# Fitting a nanobody to a Bradyrhizobium DUF2489 protein

The starting design is a nanobody that sits against a largely helical face of its target, a DUF2489 domain-containing protein from Bradyrhizobium.

Target: MSWNQSEVIAARQIIIGTAKGILSGSVSPVEGARAIARSSFKARLEDDPDILPFVGIASETESLPLGRERAHWQAQALADLQGKIDKSQAWALTVASTHCQSLVTRSGCLMRWPDG

Starting nanobody: DVQLVESGGGLVQPGGSLRLSCAASGFTGDIHQMSWFRQAPGKEREFIGAIIGILDLTIYADSEKGRFTISRDNSKNTLYLQMNSLRPEDTAVYYCAADSDAGSSFFTPHFYWGQGTLVTVSS

Co-folded model of the target and the binder:
């Protein structure tokens, strides 16, 4: 799939914005990792060492109902899973936080693709 | 079949407002991201902002902060762009785009484009 420069830069802006959200607490670490991983190929960062941990988080947590799919679950089923969800979010934050900070720090360089 | 249709463009005076819509239809998979881009005559296509579906997170390009608002209806099939305090330099064709699972792998999503809607800001 061929992407022009504006599409690559847009994908990188999405990754950086999501990373900032994880760091500030406004974005759940697991859901943020899913979004970062989803955007990584279009951003041409799929092999970046600060991106690969998010792919891992997304893979390890793919079955957890965190978004709007929760509306299709019975309330008791969600309550039964809440402990696992909380542990997964805490774990994801411990893995993600250093890489979120690195991505934010590198953001100026990343926005100069393809020259950077 | 998959379709993104933008509407709401037109002629508006400087300082005015417009609300653009993008109706998505025919998607068989999840829509993970919906975005607005624009392209002014003689310029490269420019990212405006996006909504990330599972996060309900809106991310704006740095240059568009404060004047534009992106939102989505409850069905998640219609994306909106509210544009306020419009200026002549906002004249462009505005495009809707969507990232969907339409048979693609998680890491190589299919990105779909609408045909665009023209916004002209002129006195």
């Amino acid at each position: 799939m061929s992407w022009n420069q504006s599409e690559v830069i847009a994908a990188r802006q999405i990754i950086i914005g999501t990373a900032k959200g994880i760091l500030s607490g406004s974005v759940s670490p697991v859901e943020g990792a899913r979004a970062i991983a989803r955007s990584s190929f279009k951003a041409r960062l799929e092999d970046d060492p600060d991106i690969l941990p998010f792919v891992g988080i997304a893979s390890e947590t793919e079955s957890l109902p965190l978004g709007r799919e929760r509306a299709h679950w019975q309330a008791q089923a969600l309550a039964d899973l809440q402990g696992k969800i909380d542990k997964s979010q805490a774990w994801a934050l411990t893995v993600a936080s250093t890489h979120c900070q690195s991505l934010v720090t590198r953001s100026g360089c990343l926005m100069r693709w393809p020259d950077g | 079949d998959v379709q993104l249709v933008e509407s709401g463009g037109g002629l508006v005076q400087p300082g005015g407002s417009l609300r653009l819509s993008c109706a998505a239809s025919g998607f068989t998979g999840d829509i993970h991201q919906m975005s607005w881009f624009r392209q002014a005559p003689g310029k490269e296509r420019e990212f405006i902002g996006a909504i990330i579906g599972i996060l309900d997170l809106t991310i704006y390009a740095d240059s568009e902060k404060g004047r534009f608002t992106i939102s989505r209806d409850n069905s998640k099939n219609t994306l909106y762009l509210q544009m306020n305090s419009l200026r002549p330099e906002d004249t462009a064709v505005y495009y809707c785009a969507a990232d969907s699972d339409a048979g693609s792998s998680f890491f190589t999503p299919h990105f779909y484009w609408g045909q665009g809607t023209l916004v002209t800001v002129s006195s």

Numbering runs sequentially along each chain, without an antibody scheme. The nanobody's CDR2 loop and nearby framework cover target Ala10, Ile14 and Val27, while CDR1 and CDR3 meet at target Arg38. All structures and binding effects here are predicted by computation, and none has been measured. Each candidate is made from the incumbent, the best design so far, and compared with it.

## The three loops on the helical face

What does Ser100→Ala in CDR3 do?

Result: Predicted binding is essentially unchanged, so the start remains the incumbent. Both side chains only graze target Arg38.

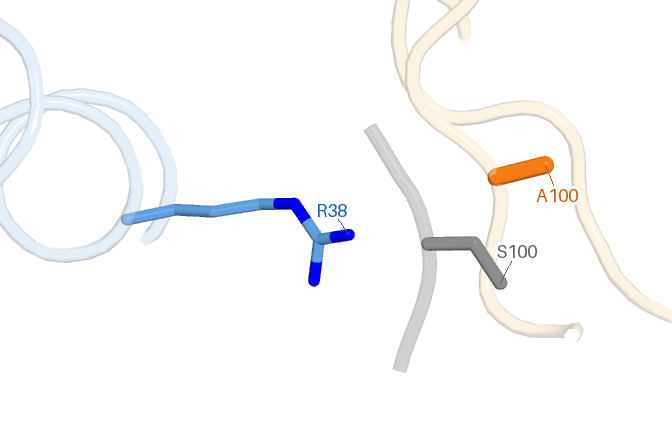
Ser100→Ala beside target Arg38, with the old side chain gray, the new one orange and the target's residues blue. Here and below, any dashes link polar atoms that lie close in one sampled model; the description keeps to bonds found in a majority of the models.

How does Ile59→Tyr in CDR2 fare with Phe111→Arg in CDR3?

Result: The pair brings a large predicted loss. Ile59 had rested on target Ile14 and Gly17, and Phe111 on target Trp3 and Lys42. The candidate cannot be placed reliably, and this pair alone cannot assign blame.

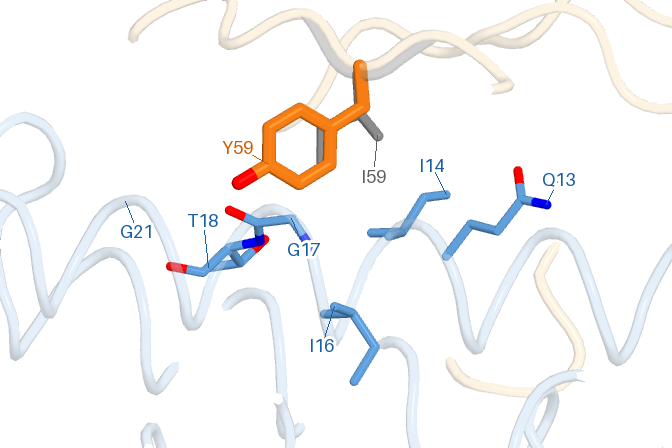
Ile59→Tyr, overlaid on the incumbent's pose, near target Gln13, Ile14 and Gly17.

What about Ile59→Tyr alone?

Result: It is predicted to diminish binding sharply, again leaving no dependable pose. Tyrosine is probably too bulky where isoleucine lies against the helix at target Ile14 and Gly17.

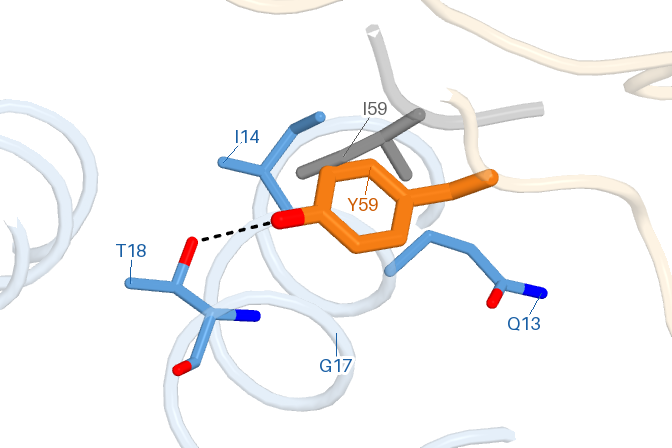
Ile59→Tyr with target Gln13, Ile14, Gly17 and Thr18.

What happens when Gln33→Phe in CDR1 accompanies Phe111→Arg?

Result: A predicted gain makes this the incumbent. Gln33 had touched target Ile14, whereas Phe33 also reaches target Ala35 and Arg38, plausibly burying more nonpolar surface. Arg111 trades packing on target Trp3 and Lys42 for a salt bridge to target Glu7. Either edit could be responsible.

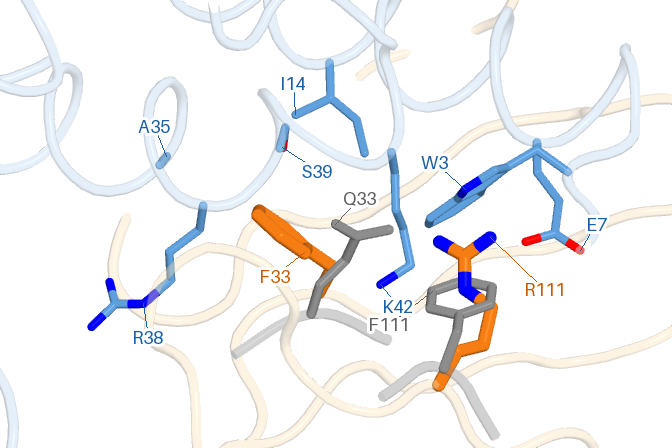
Gln33→Phe and Phe111→Arg among target Trp3, Glu7, Ile14, Ala35, Arg38 and Lys42.

How do Ile59→Leu and Arg111→His fare together?

Result: The predicted loss is large. Ile59 had lain along target Gln13, Ile14 and Gly17, and Arg111 had paired with target Glu7. Altered branching or lost charge might matter, but no trustworthy pose emerges to distinguish them.

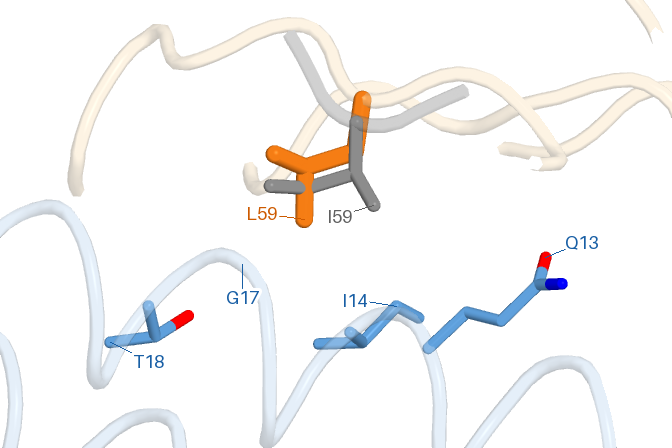
Ile59→Leu with target Gln13, Ile14, Gly17 and Thr18.

What follows from Phe106→Pro in CDR3?

Result: Binding is predicted to diminish greatly, and the candidate's placement is uncertain. Phe106 had covered target Arg34, Ala37, Arg38 and Ala58. Proline removes the aromatic ring and restricts the backbone, possibly distorting the loop.

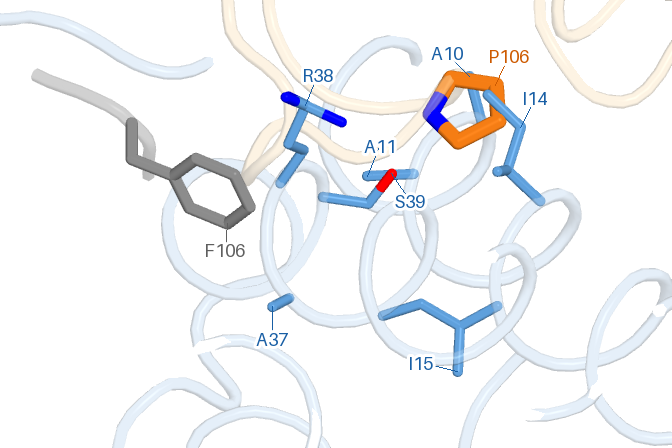
Phe106→Pro, overlaid on the incumbent's pose, with target Ile14, Ala37 and Arg38.

## CDR2 and CDR1

Does Ile54→Val in CDR2 matter?

Result: Predicted binding holds level, and the incumbent stays. Isoleucine rests on target Gly67, while valine only brushes target Glu31 and Gly67, suggesting that this contact contributes little.

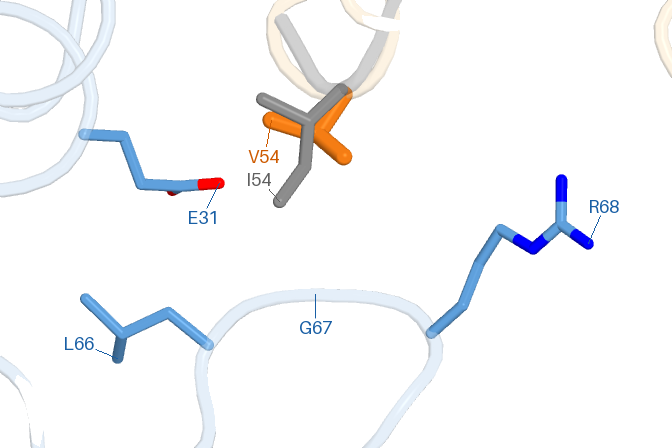
Ile54→Val near target Glu31 and Gly67.

What does Ile52→Leu do in the same loop?

Result: It is predicted to diminish binding. Both isomers touch target Ile14, so their own contacts do not explain why. Binder Phe33 loses target Ile14 and binder Phe37 loses target Ser6, suggesting that the new shape disturbs packing elsewhere.

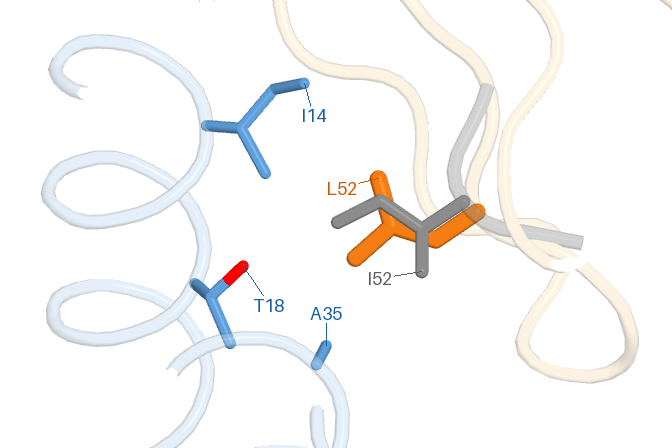
Ile52→Leu beside target Ile14, Thr18 and Ala35.

How does Phe33→Ile in CDR1 compare?

Result: This is a predicted loss. Isoleucine keeps target Ile14 but misses target Ala35 and Arg38, apparently lacking the ring's reach. A new salt bridge from binder Asp30 to target Arg68 does not compensate.

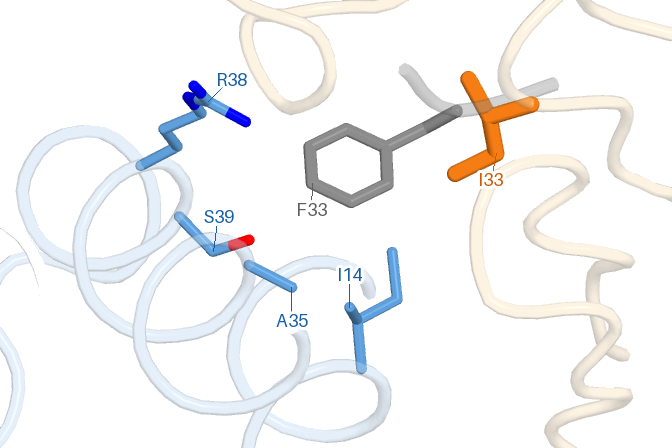
Phe33→Ile with target Ile14, Ala35, Arg38 and Ser39.

And Phe33→Leu?

Result: Leucine is also predicted to diminish binding. Of the ring's three partners it retains only target Ile14, so hydrophobicity alone seems insufficient here.

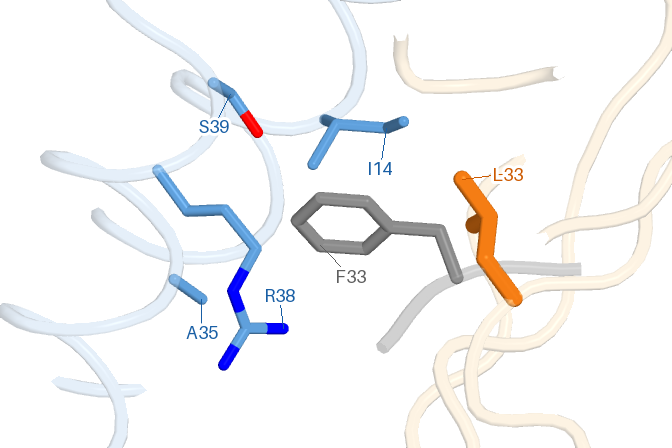
Phe33→Leu with target Ile14, Ala35, Arg38 and Ser39.

## CDR3 and its neighbouring loops

What comes of Phe33→Tyr together with Phe107→Tyr in CDR3?

Result: The two added hydroxyls bring a predicted loss. Tyr33 holds target Ile14 but gives up target Ala35 and Arg38. Tyr107 keeps target Ala37 and Val55 and adds target Phe41. The contacts point toward position 33, though neither edit is isolated.

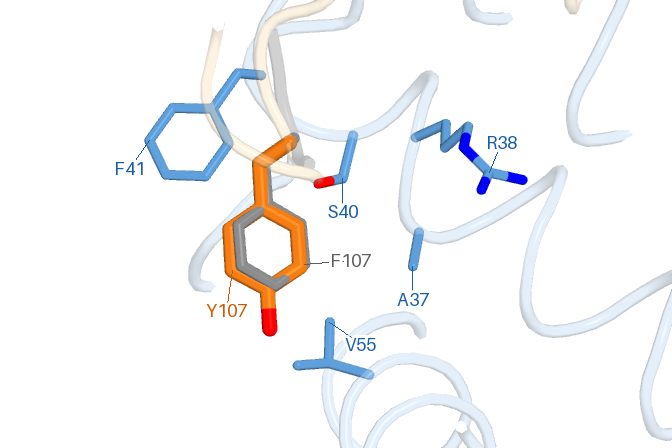
Phe107→Tyr near target Ala37, Phe41 and Val55.

How does CDR3 take Asp101→Arg with Pro109→Tyr?

Result: The predicted loss is severe, with no reliable pose. Asp101 had no consistent partner, while Pro109's backbone had hydrogen-bonded to target Lys42. Added positive charge or a reshaped loop could be responsible.

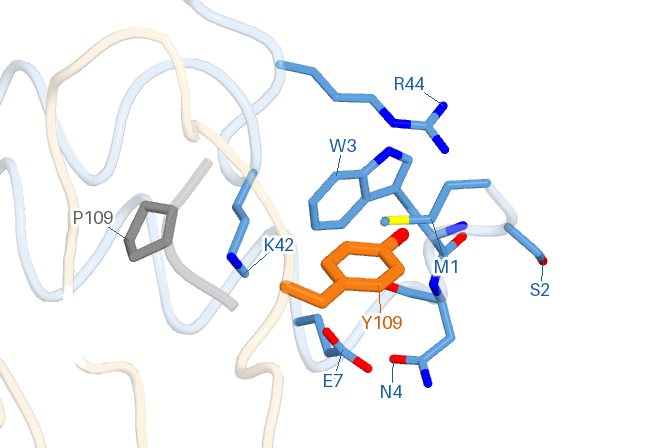
Pro109→Tyr, overlaid on the incumbent's pose, near target Trp3, Glu7 and Lys42.

What is the effect of Leu55→Asn in CDR2?

Result: Binding is predicted to diminish. Packing against target Val27 and Glu31 gives way to a hydrogen bond with that glutamate, probably a poor exchange for nonpolar coverage.

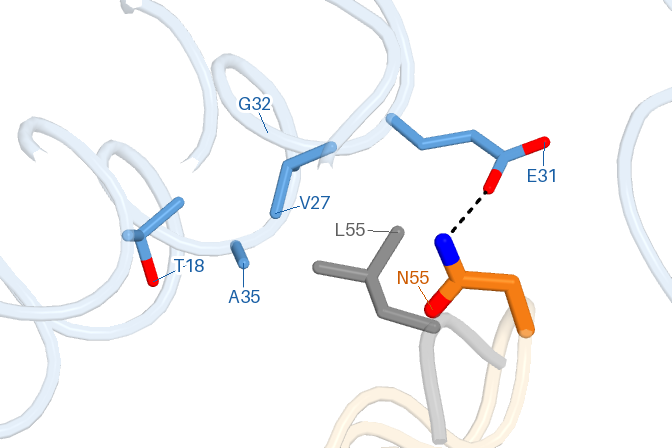
Leu55→Asn beside target Val27, Glu31 and Ala35.

How does His32→Glu in CDR1 fare with Phe106→Trp?

Result: There is little predicted change, and neither edit is kept. Glu32 still lies against target Arg38, replacing a hydrogen bond with a salt bridge. Trp106 loses phenylalanine's broad contact and merely skims that arginine. The effects may cancel, or both may be small.

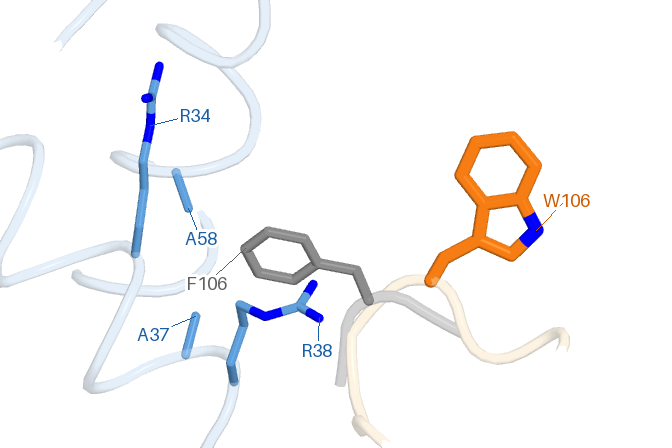
Phe106→Trp with target Arg34, Ala37, Arg38 and Ala58.

What do Phe33→Gln and Phe107→Gly do together?

Result: Predicted binding stays about even, and the incumbent stands. Gln33 exchanges the ring's packing for glancing contact with target Ile14 and Ser39, while Gly107 gives up target Ala37 and Val55. These losses do not explain the tie.

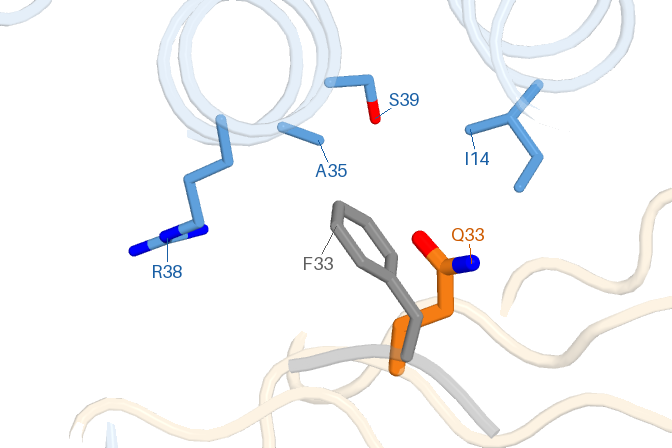
Phe33→Gln with target Ile14, Ala35, Arg38 and Ser39.

What about Phe107→Gly alone?

Result: It is predicted to boost binding and joins the incumbent. Glycine leaves target Ala37 and Val55 and scarcely meets target Arg38, so its own contacts offer no explanation; perhaps the loop settles more easily. The previous candidate differs only at position 33, which supports phenylalanine over glutamine there.

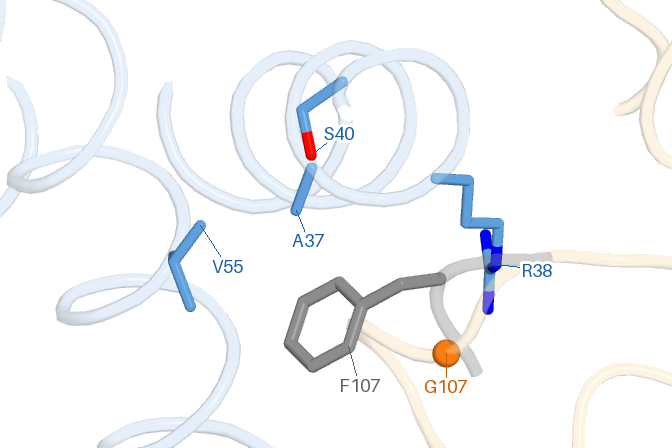
Phe107→Gly near target Ala37, Arg38 and Val55.

## The base of CDR3

What does Arg111→Phe do in this setting?

Result: It gives a predicted gain and is carried forward. Arginine had bridged to target Glu7 but sat near the like charge of target Lys42. Phenylalanine packs against target Glu7 and Ala10, and the pose shifts, with binder His32 now hydrogen-bonding to target Ser39. Relieved repulsion and new packing may both contribute.

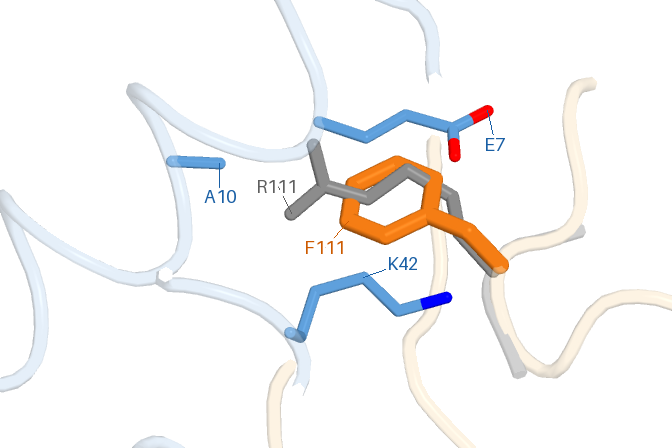
Arg111→Phe, with the old binder overlaid on the new pose, near target Glu7, Ala10 and Lys42.

How does Phe111→Tyr compare?

Result: One hydroxyl produces a large predicted loss. Tyrosine keeps target Glu7 but loses target Ala10, and binder His32 loses its bond to target Ser39. A polar tip may fit poorly here, although the contacts only partly explain so large an effect.

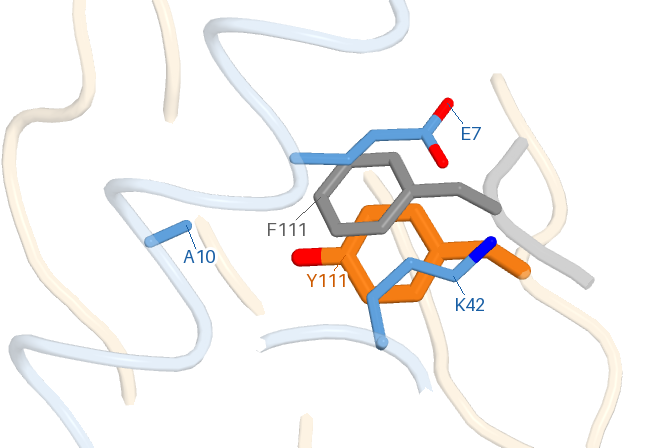
Phe111→Tyr beside target Glu7, Ala10 and Lys42.

## The whole interface

The best design overall carries Gln33→Phe and Phe107→Gly, with position 111 back at its original phenylalanine. Its predicted gain over the start is large, and its interface is modelled with confidence.

Final nanobody: DVQLVESGGGLVQPGGSLRLSCAASGFTGDIHFMSWFRQAPGKEREFIGAIIGILDLTIYADSEKGRFTISRDNSKNTLYLQMNSLRPEDTAVYYCAADSDAGSSFGTPHFYWGQGTLVTVSS

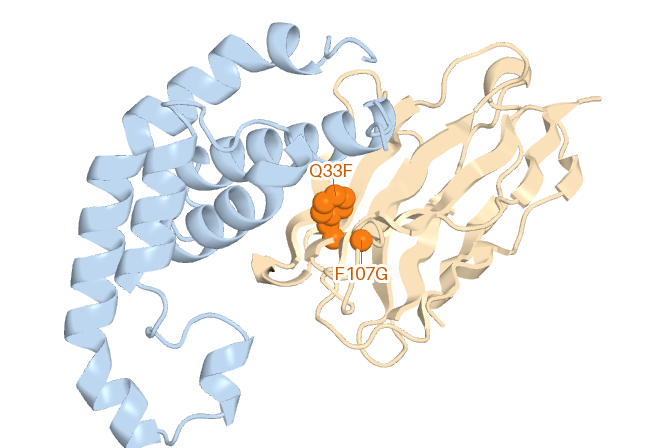
The final complex, with the target pale blue, the binder pale orange and side chains that differ from the start as orange spheres.

The predictions favor close nonpolar packing over target Ala10, Ile14 and Val27. On the binder, that means phenylalanine at 33 and 111, isoleucine at 52 and 59, and leucine at 55, supported by the unedited framework residues Phe37, Phe47 and Trp113. Polar contacts complete the site, linking binder His32, Asp62 and Asp101 to target Ser39, Lys20 and Arg38, respectively. Binder position 107 does better with glycine than phenylalanine, while 54 and 100 tolerate small trims.

The same predictions argue against tyrosine at 59 or 111, proline at 106, asparagine at 55, leucine at 52, and leucine or isoleucine at 33. Arginine at 111 trails phenylalanine despite its salt bridge. At the core of this site, they favor a well-fitting hydrophobic side chain over an added polar contact.